Substitutions in a nanobody directed at a four helix bundle protein

An aspartate on the target, a four helix bundle protein from Candidatus Kerfeldbacteria, meets the starting nanobody (VHH, 113 residues) through both its backbone and its charged side chain. All structures and binding outcomes described here are computed, not measured.

Target sequence: MKEFKNYKDLDIWKKSFAFGLMIFDLCKKIPDNSVNRVLINQIIRSVTSIAGNIAEGSGASTKKDFINYLNNARKSAIETDNWRVFIFKTNQIASSSKEMLKAKSEEIIRILTTIIKNSKK

Starting binder sequence: DVQLVESGGGLVQPGGSLRLSCAASESISNFLSLAWYRQGPGEQRELVAVITVWDDTDYADSVKGRFTISRDNAKNMVYLLMSNLRPEDTAVYYCNRLDAEPWGQGTQVTVSS

Predicted starting complex, target first:
């Protein structure tokens, strides 16, 4: 079993954490209304869970447990993408920001999907 | 910023072999997976081979049985051993962190009759 000295060294953790900060910035820019408060609450919870599950998985005692945490991270990434779509459809967001956030969301899902698929479990 | 530098490309005859190398600027154990991609003239970049931190491997159908991906943690190197090369393997080959920016310069492999 591979153990990592510091989860912060993991590339996918760094990418997920940075994506979380980008989502925080998005949330600061949309109007403060009752619908957006629900969407903000949901997306902050799910996006922080991506990096959170990767960090927790890095301390797992077995490869199988680590893969299970990575699968939870992937589920959180998909949920984050769902809330991103809601936010994009219900708010005016600059085109460049929409393209960048969409690309980063898809990248994280792609990386996690590929790792899990190729781990032979 | 992570740098992945490809090398080992060249001109070979059909049926020949090459070993591509990917040098990393930091420990390759920081990446849960690394991969080789290739891009032929006028084509989109395609995944060729993947290796995980646990040494699981997978290959595109077009290269199965001919290519072998491996890694050496001590040297911070990832390799692609290519055997029985065909003209359709002609491409620029890239080492990457699973389709993530930035991409390296790549290394050209040319298989000519």

Residues are numbered sequentially along each chain, not by an antibody scheme. The aspartate, target Asp11, shares a backbone hydrogen bond with binder Asn30, lies against binder Phe31 and forms a salt bridge with binder Arg97. The rest of the largely helical site combines hydrophobic residues, including Phe4, Ile12, Phe66 and Ile115, with polar ones such as Lys63, Arg110 and Asn118. Each variant is made from the running best, initially the starting design.

The Leu32Phe/Thr52Ser double substitution is predicted to reduce affinity for the target. In CDR1, binder Leu32 sits among target Phe4, Ile12, Phe66, Leu70 and Ile115, and phenylalanine keeps these partners while adding Leu10. In CDR2, serine gives up most of the contact that Thr52 makes with target Asn118. Either a poorly fitting ring or the lost packing could be responsible, and neither change is kept.

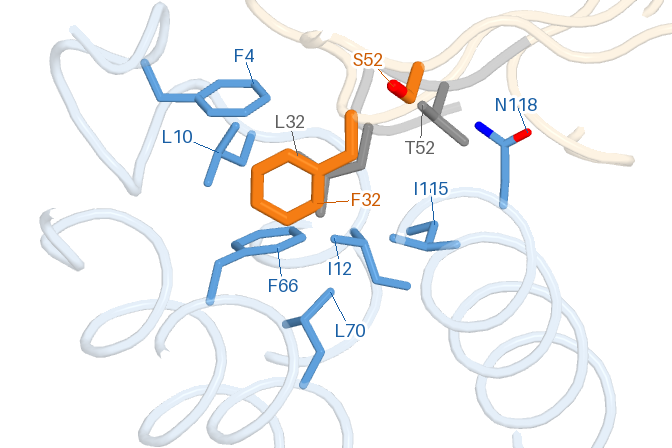
Leu32Phe/Thr52Ser near target Phe4, Phe66 and Asn118, with old side chains in gray, new ones in orange and target residues in blue. Here and below, any dashes link polar atoms that lie close in one sampled model; the text goes by what most predictions agree on, which may be fewer bonds.

If the binder acquires Thr52Gly, the complex is expected to be about as stable as before. Glycine only grazes target Asn118, but binder Asp56 gains a hydrogen bond to that residue. Asp56 also loses its salt bridge with target Lys63, and binder Trp54 leaves target Ser119. The gain may offset the losses, and the starting design remains the running best.

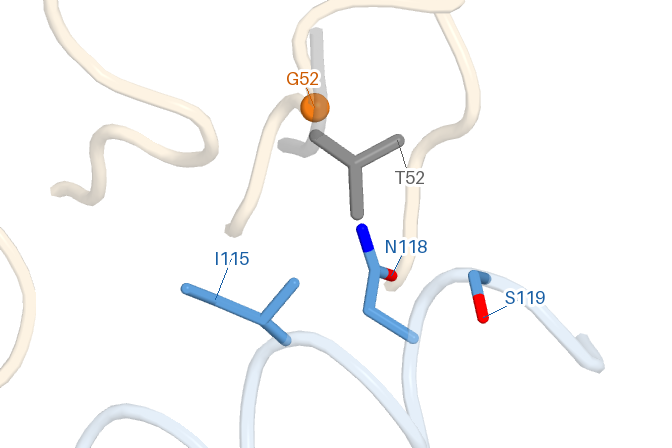
Thr52Gly with target Ile115, Asn118 and Ser119.

The predicted affinity of the Leu32Trp variant is far lower than that of the running best. No reliable bound arrangement emerges, so the new contacts are unknown. The indole is plausibly too large for the hydrophobic cluster that accommodates leucine.

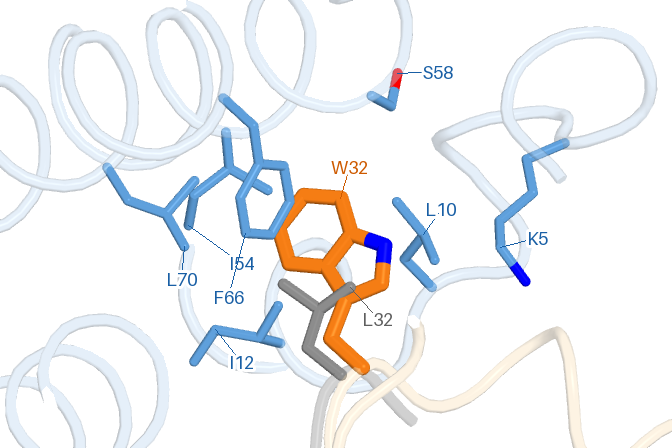
Leu32Trp with target Leu10, Ile12, Phe66 and Leu70.

Introducing Asp56Ser is predicted to lower binding to the target. In CDR2, Asp56 pairs with target Lys63 and rests against Asn118 and Ser119, whereas the shorter, uncharged serine scarcely reaches them. A new contact between binder Asp58 and target Lys121 apparently does not compensate.

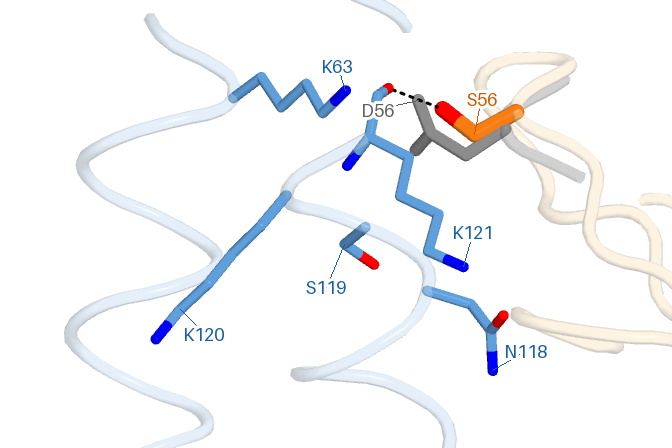
Asp56Ser with target Lys63, Asn118, Ser119 and Lys121.

Relative to the running best, Val50Leu makes the nanobody a better predicted binder. This CDR2 position lies against target Asn118 both before and after, so the contacts alone do not explain the gain. The longer leucine may fill the space beside the asparagine more closely. Leu50 is carried forward.

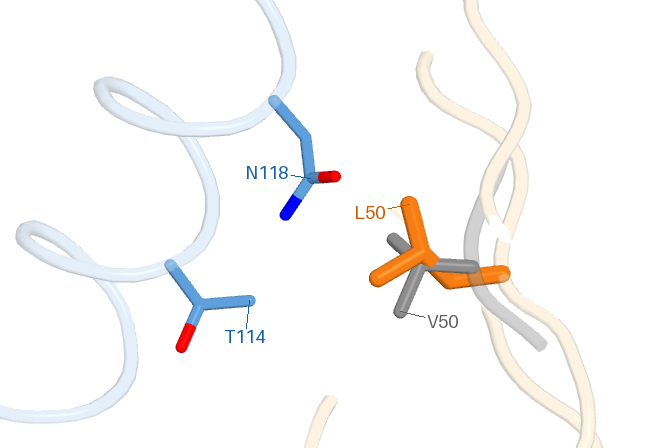
Val50Leu with target Thr114 and Asn118.

With Leu50 in place, the Asp56Ser variant's computed affinity sinks far below that of the running best. Here the aspartate's contact is its salt bridge with target Lys63, which serine replaces with only glancing contacts. Binder Trp54 picks up target Met1, to little apparent benefit. A loss in both backgrounds suggests that the carboxylate is useful, and Asp56 stays.

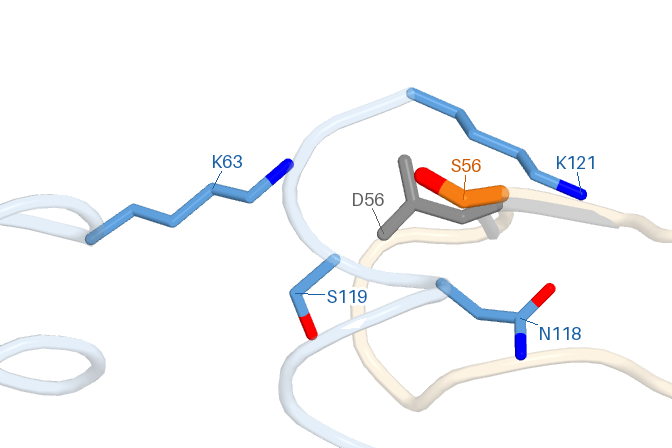
Asp56Ser beside target Lys63, Asn118, Ser119 and Lys121.

The Ser33Ile substitution enhances predicted affinity for the target. In CDR1, Ser33 hardly reaches target Ile115, while isoleucine settles against both Thr114 and Ile115. Binder Leu98 gives up its own contact with Ile115, but the larger nonpolar side chain probably covers this helix face better overall. The running best now carries Ile33 and Leu50.

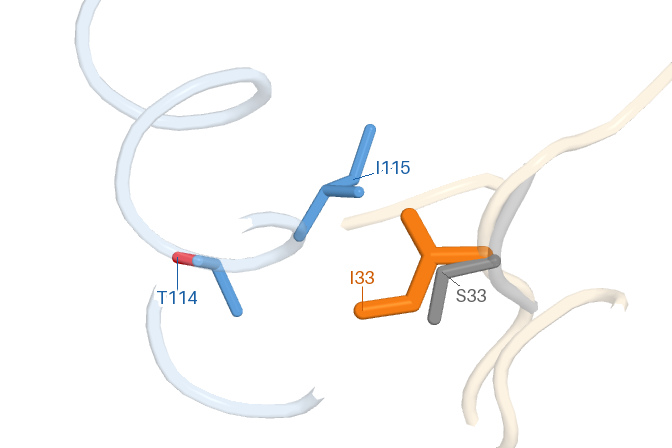
Ser33Ile with target Thr114 and Ile115.

If the binder acquires Asp56His, the complex is expected to be much less stable. Histidine still lies against target Asn118 and Ser119, and binder Trp54 gains contact with target Ile115, but the salt bridge to target Lys63 becomes a hydrogen bond. Because the packing survives, loss of the negative charge is the likeliest cause, in agreement with the serine variants.

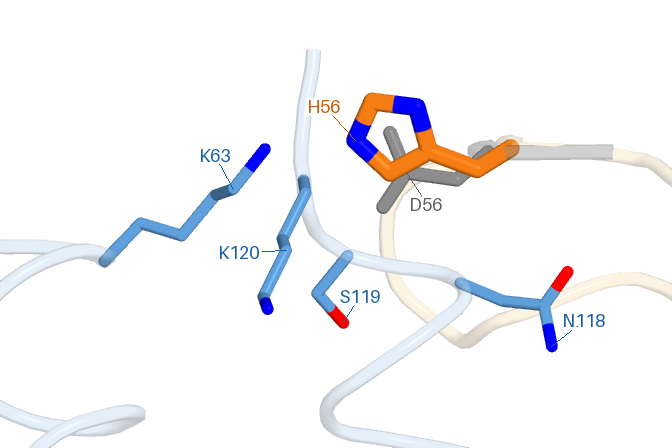
Asp56His with target Lys63, Asn118 and Ser119.

The modelled affinity of the Thr52Glu variant is lower than that of the running best. Glutamate trades threonine's packing against target Asn118 for a hydrogen bond to it and a salt bridge with Lys63, and CDR3 gains contacts with target Glu107 and Arg110. However, binder Leu50 and Asp56 come away from Asn118, and binder Trp54 from target Ser119. The longer side chain seems to make its polar bonds at its neighbors' expense.

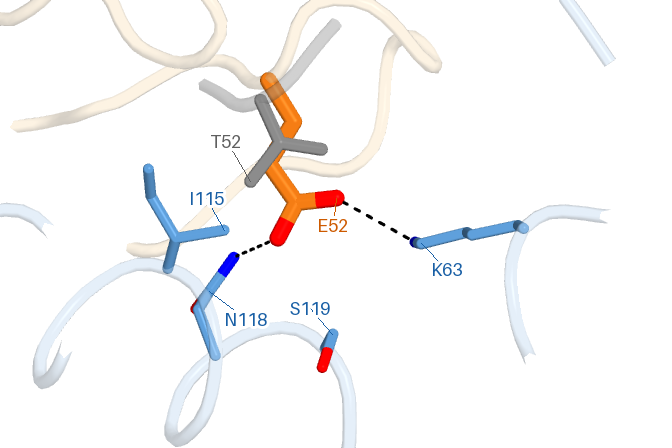
Thr52Glu with target Lys63, Asn118 and Ser119.

Relative to the running best, Arg97Tyr makes the nanobody a poorer predicted binder. In CDR3, Arg97 forms a salt bridge with target Asp11 but also sits near the like charge of target Lys15. Tyrosine removes both charge interactions and rests against target Asp11, Lys15 and Ile111. The salt bridge appears to be worth more than the added packing and the relief from repulsion.

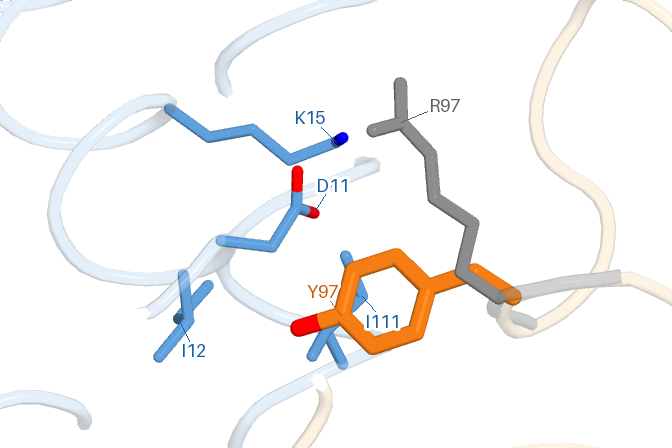
Arg97Tyr with target Asp11, Lys15 and Ile111.

The Asn30Thr/Trp54Lys variant's predicted affinity falls far below that of the running best. Beforehand, binder Asn30 touches target Asp9 and bonds to the backbone of Asp11, while binder Trp54 spans target Lys63, Phe66, Ile67 and Ser119. The variant cannot be placed on the target with confidence. Replacing a broad aromatic ring with a positive charge beside Lys63 is a plausible cause, but the effects of the two substitutions cannot be separated.

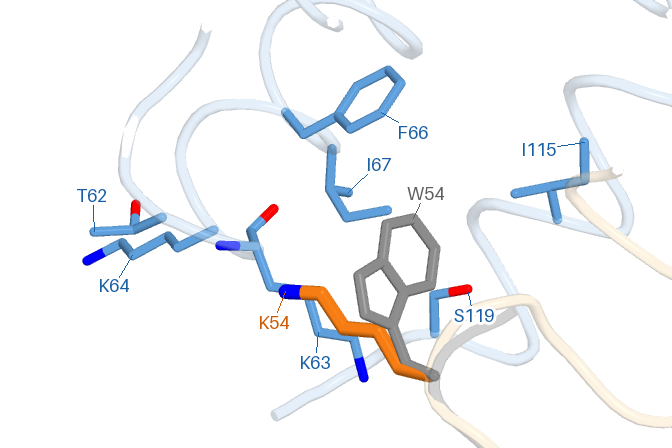
Trp54Lys, with the variant laid onto the earlier design's pose, near target Lys63, Phe66, Ile67 and Ser119.

The Ile33Thr substitution sharply reduces predicted affinity for the target. Threonine is branched like isoleucine but smaller and more polar, and it loses target Thr114 while only brushing Ile115. Together with the original serine, it suggests that this position needs enough nonpolar bulk to reach the helix. Ile33 is retained.

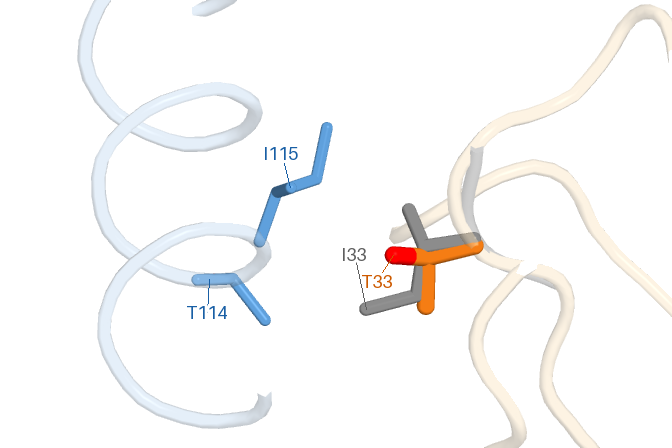
Ile33Thr with target Thr114 and Ile115.

If the binder acquires Val53Ile/Ala100Leu, the complex is expected to be more stable. In CDR2, Ile53 makes less contact with target Phe4 than valine does. In CDR3, Leu100 lies against target Lys15, Glu107 and Ile111, where alanine only skims the first two. Binder Thr52 and Trp54 gain target Ile115, and the backbone of binder Leu98 bonds to target Arg110. Binder Arg97 loses its packing against target Asp11 but also its closeness to Lys15, and binder Leu32 leaves target Phe66. The contacts point toward position 100, although neither substitution is tested alone. Both are carried forward.

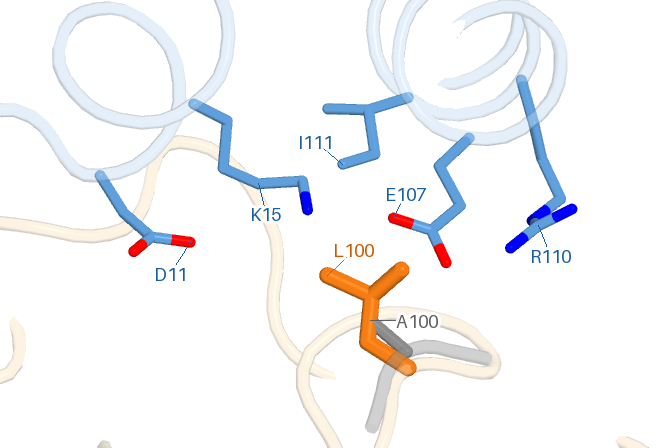
Ala100Leu with target Lys15, Glu107, Arg110 and Ile111.

The computed affinity of the Thr52Gln variant is far lower than that of the running best. Glutamine keeps threonine's contact with target Ile115, hydrogen bonds to its backbone and reaches Asn118. Yet binder Trp54 and Asp56 lose target Ser119 and Asn118, respectively, binder Leu98 loses its bond to target Arg110, and binder Arg97 again nears target Lys15. As with glutamate, a long side chain here seems to disturb the surrounding interface.

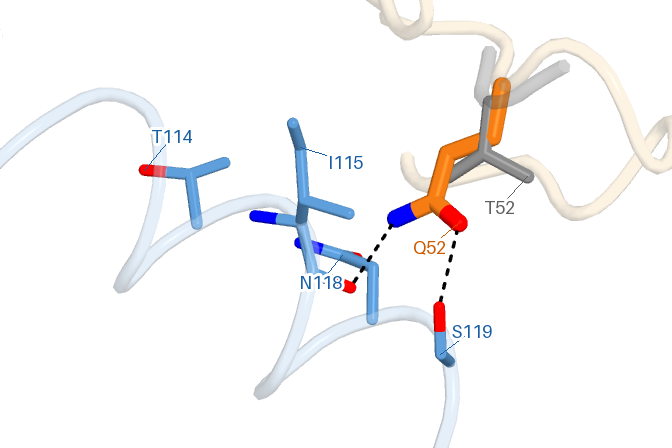
Thr52Gln with target Ile115, Asn118 and Ser119.

Introducing Leu100Val is predicted to leave binding essentially intact. Valine keeps target Lys15 and Glu107 but loses Ile111, and binder Arg97 comes close to Lys15. New contacts of binder Ser29 with target Glu3 and of binder Leu32 with target Phe66 may make up the difference. The running best keeps Leu100.

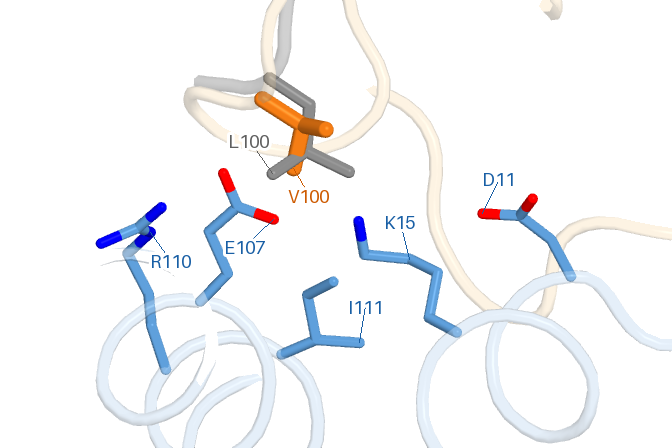
Leu100Val with target Lys15, Glu107 and Ile111.

Relative to the running best, Phe31Leu makes the nanobody a much poorer predicted binder. Both side chains rest against target Asp11, so the contacts leave the loss unexplained. The ring may help to shape CDR1, which also presents Asn30, Leu32 and Ile33 to the target.

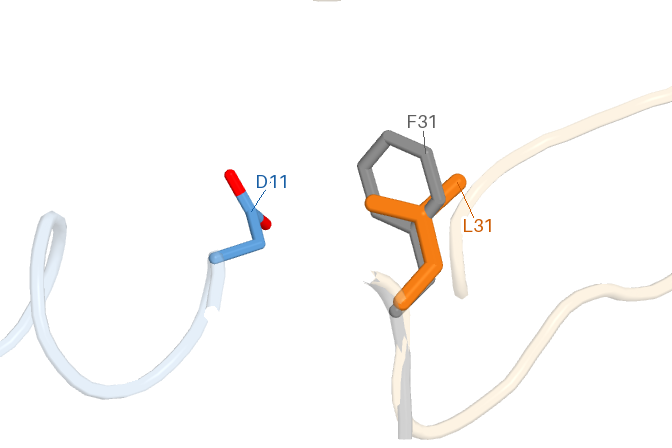
Phe31Leu with target Asp11.

The Leu100Ile variant's predicted affinity rises above that of the running best. Isoleucine meets the same target residues as leucine, namely Lys15, Glu107 and Ile111. Elsewhere, binder Ser29 now touches target Glu3 and bonds to its backbone, and binder Asp56 gains a hydrogen bond to target Ser119. The different branching may let the whole nanobody seat more favorably. Ile100 is kept.

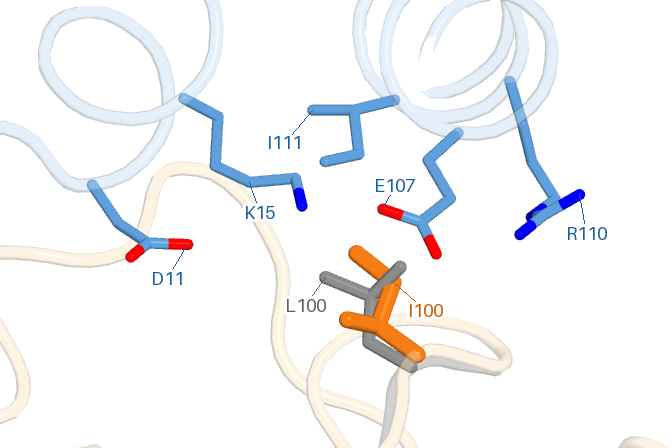
Leu100Ile with target Lys15, Glu107 and Ile111.

The best design overall is Ser33Ile/Val50Leu/Val53Ile/Ala100Ile relative to the start. It is predicted to bind far better than the starting design, and its interface is modelled with confidence. It also shows salt bridges from unchanged binder residues Glu26, Asp58 and Arg71 to target Lys14, Lys121 and Glu3, respectively.

Final binder sequence: DVQLVESGGGLVQPGGSLRLSCAASESISNFLILAWYRQGPGEQRELVALITIWDDTDYADSVKGRFTISRDNAKNMVYLLMSNLRPEDTAVYYCNRLDIEPWGQGTQVTVSS

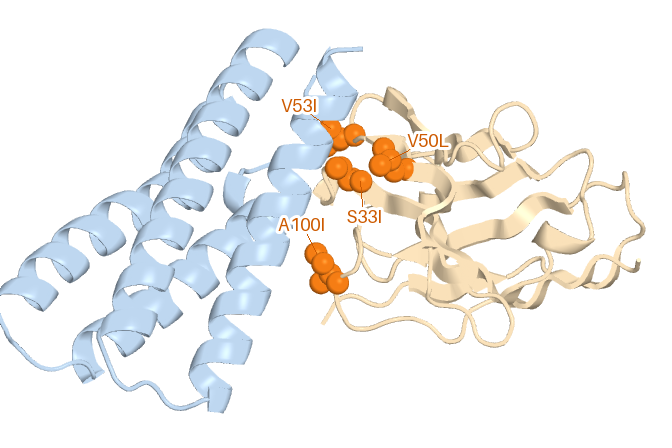
The whole final complex, with the target in pale blue, the binder in pale orange and side chains that differ from the start as orange spheres.

Against this target, the predictions favor aliphatic side chains that reach the helix running from Glu107 to Ser119. On the binder, these are isoleucine at 33 against target Thr114 and Ile115, leucine at 50 against target Asn118, and isoleucine at 100 against target Glu107, Ile111 and nearby Lys15. They also favor keeping complementary charges, with binder Asp56 opposite target Lys63 and binder Arg97 opposite target Asp11. In CDR1, phenylalanine is preferred at 31 and leucine at 32. Binder Asn30 and Trp54 appear worth keeping too, although they are only tested together.

The predictions disfavor tryptophan, and possibly phenylalanine, at binder position 32, small polar residues at 33, and loss of charge at 56 or 97. Position 52 is best kept small, since glutamate and glutamine form new polar bonds there yet lower predicted binding. A new contact seems to help most when the surrounding interface stays largely in place.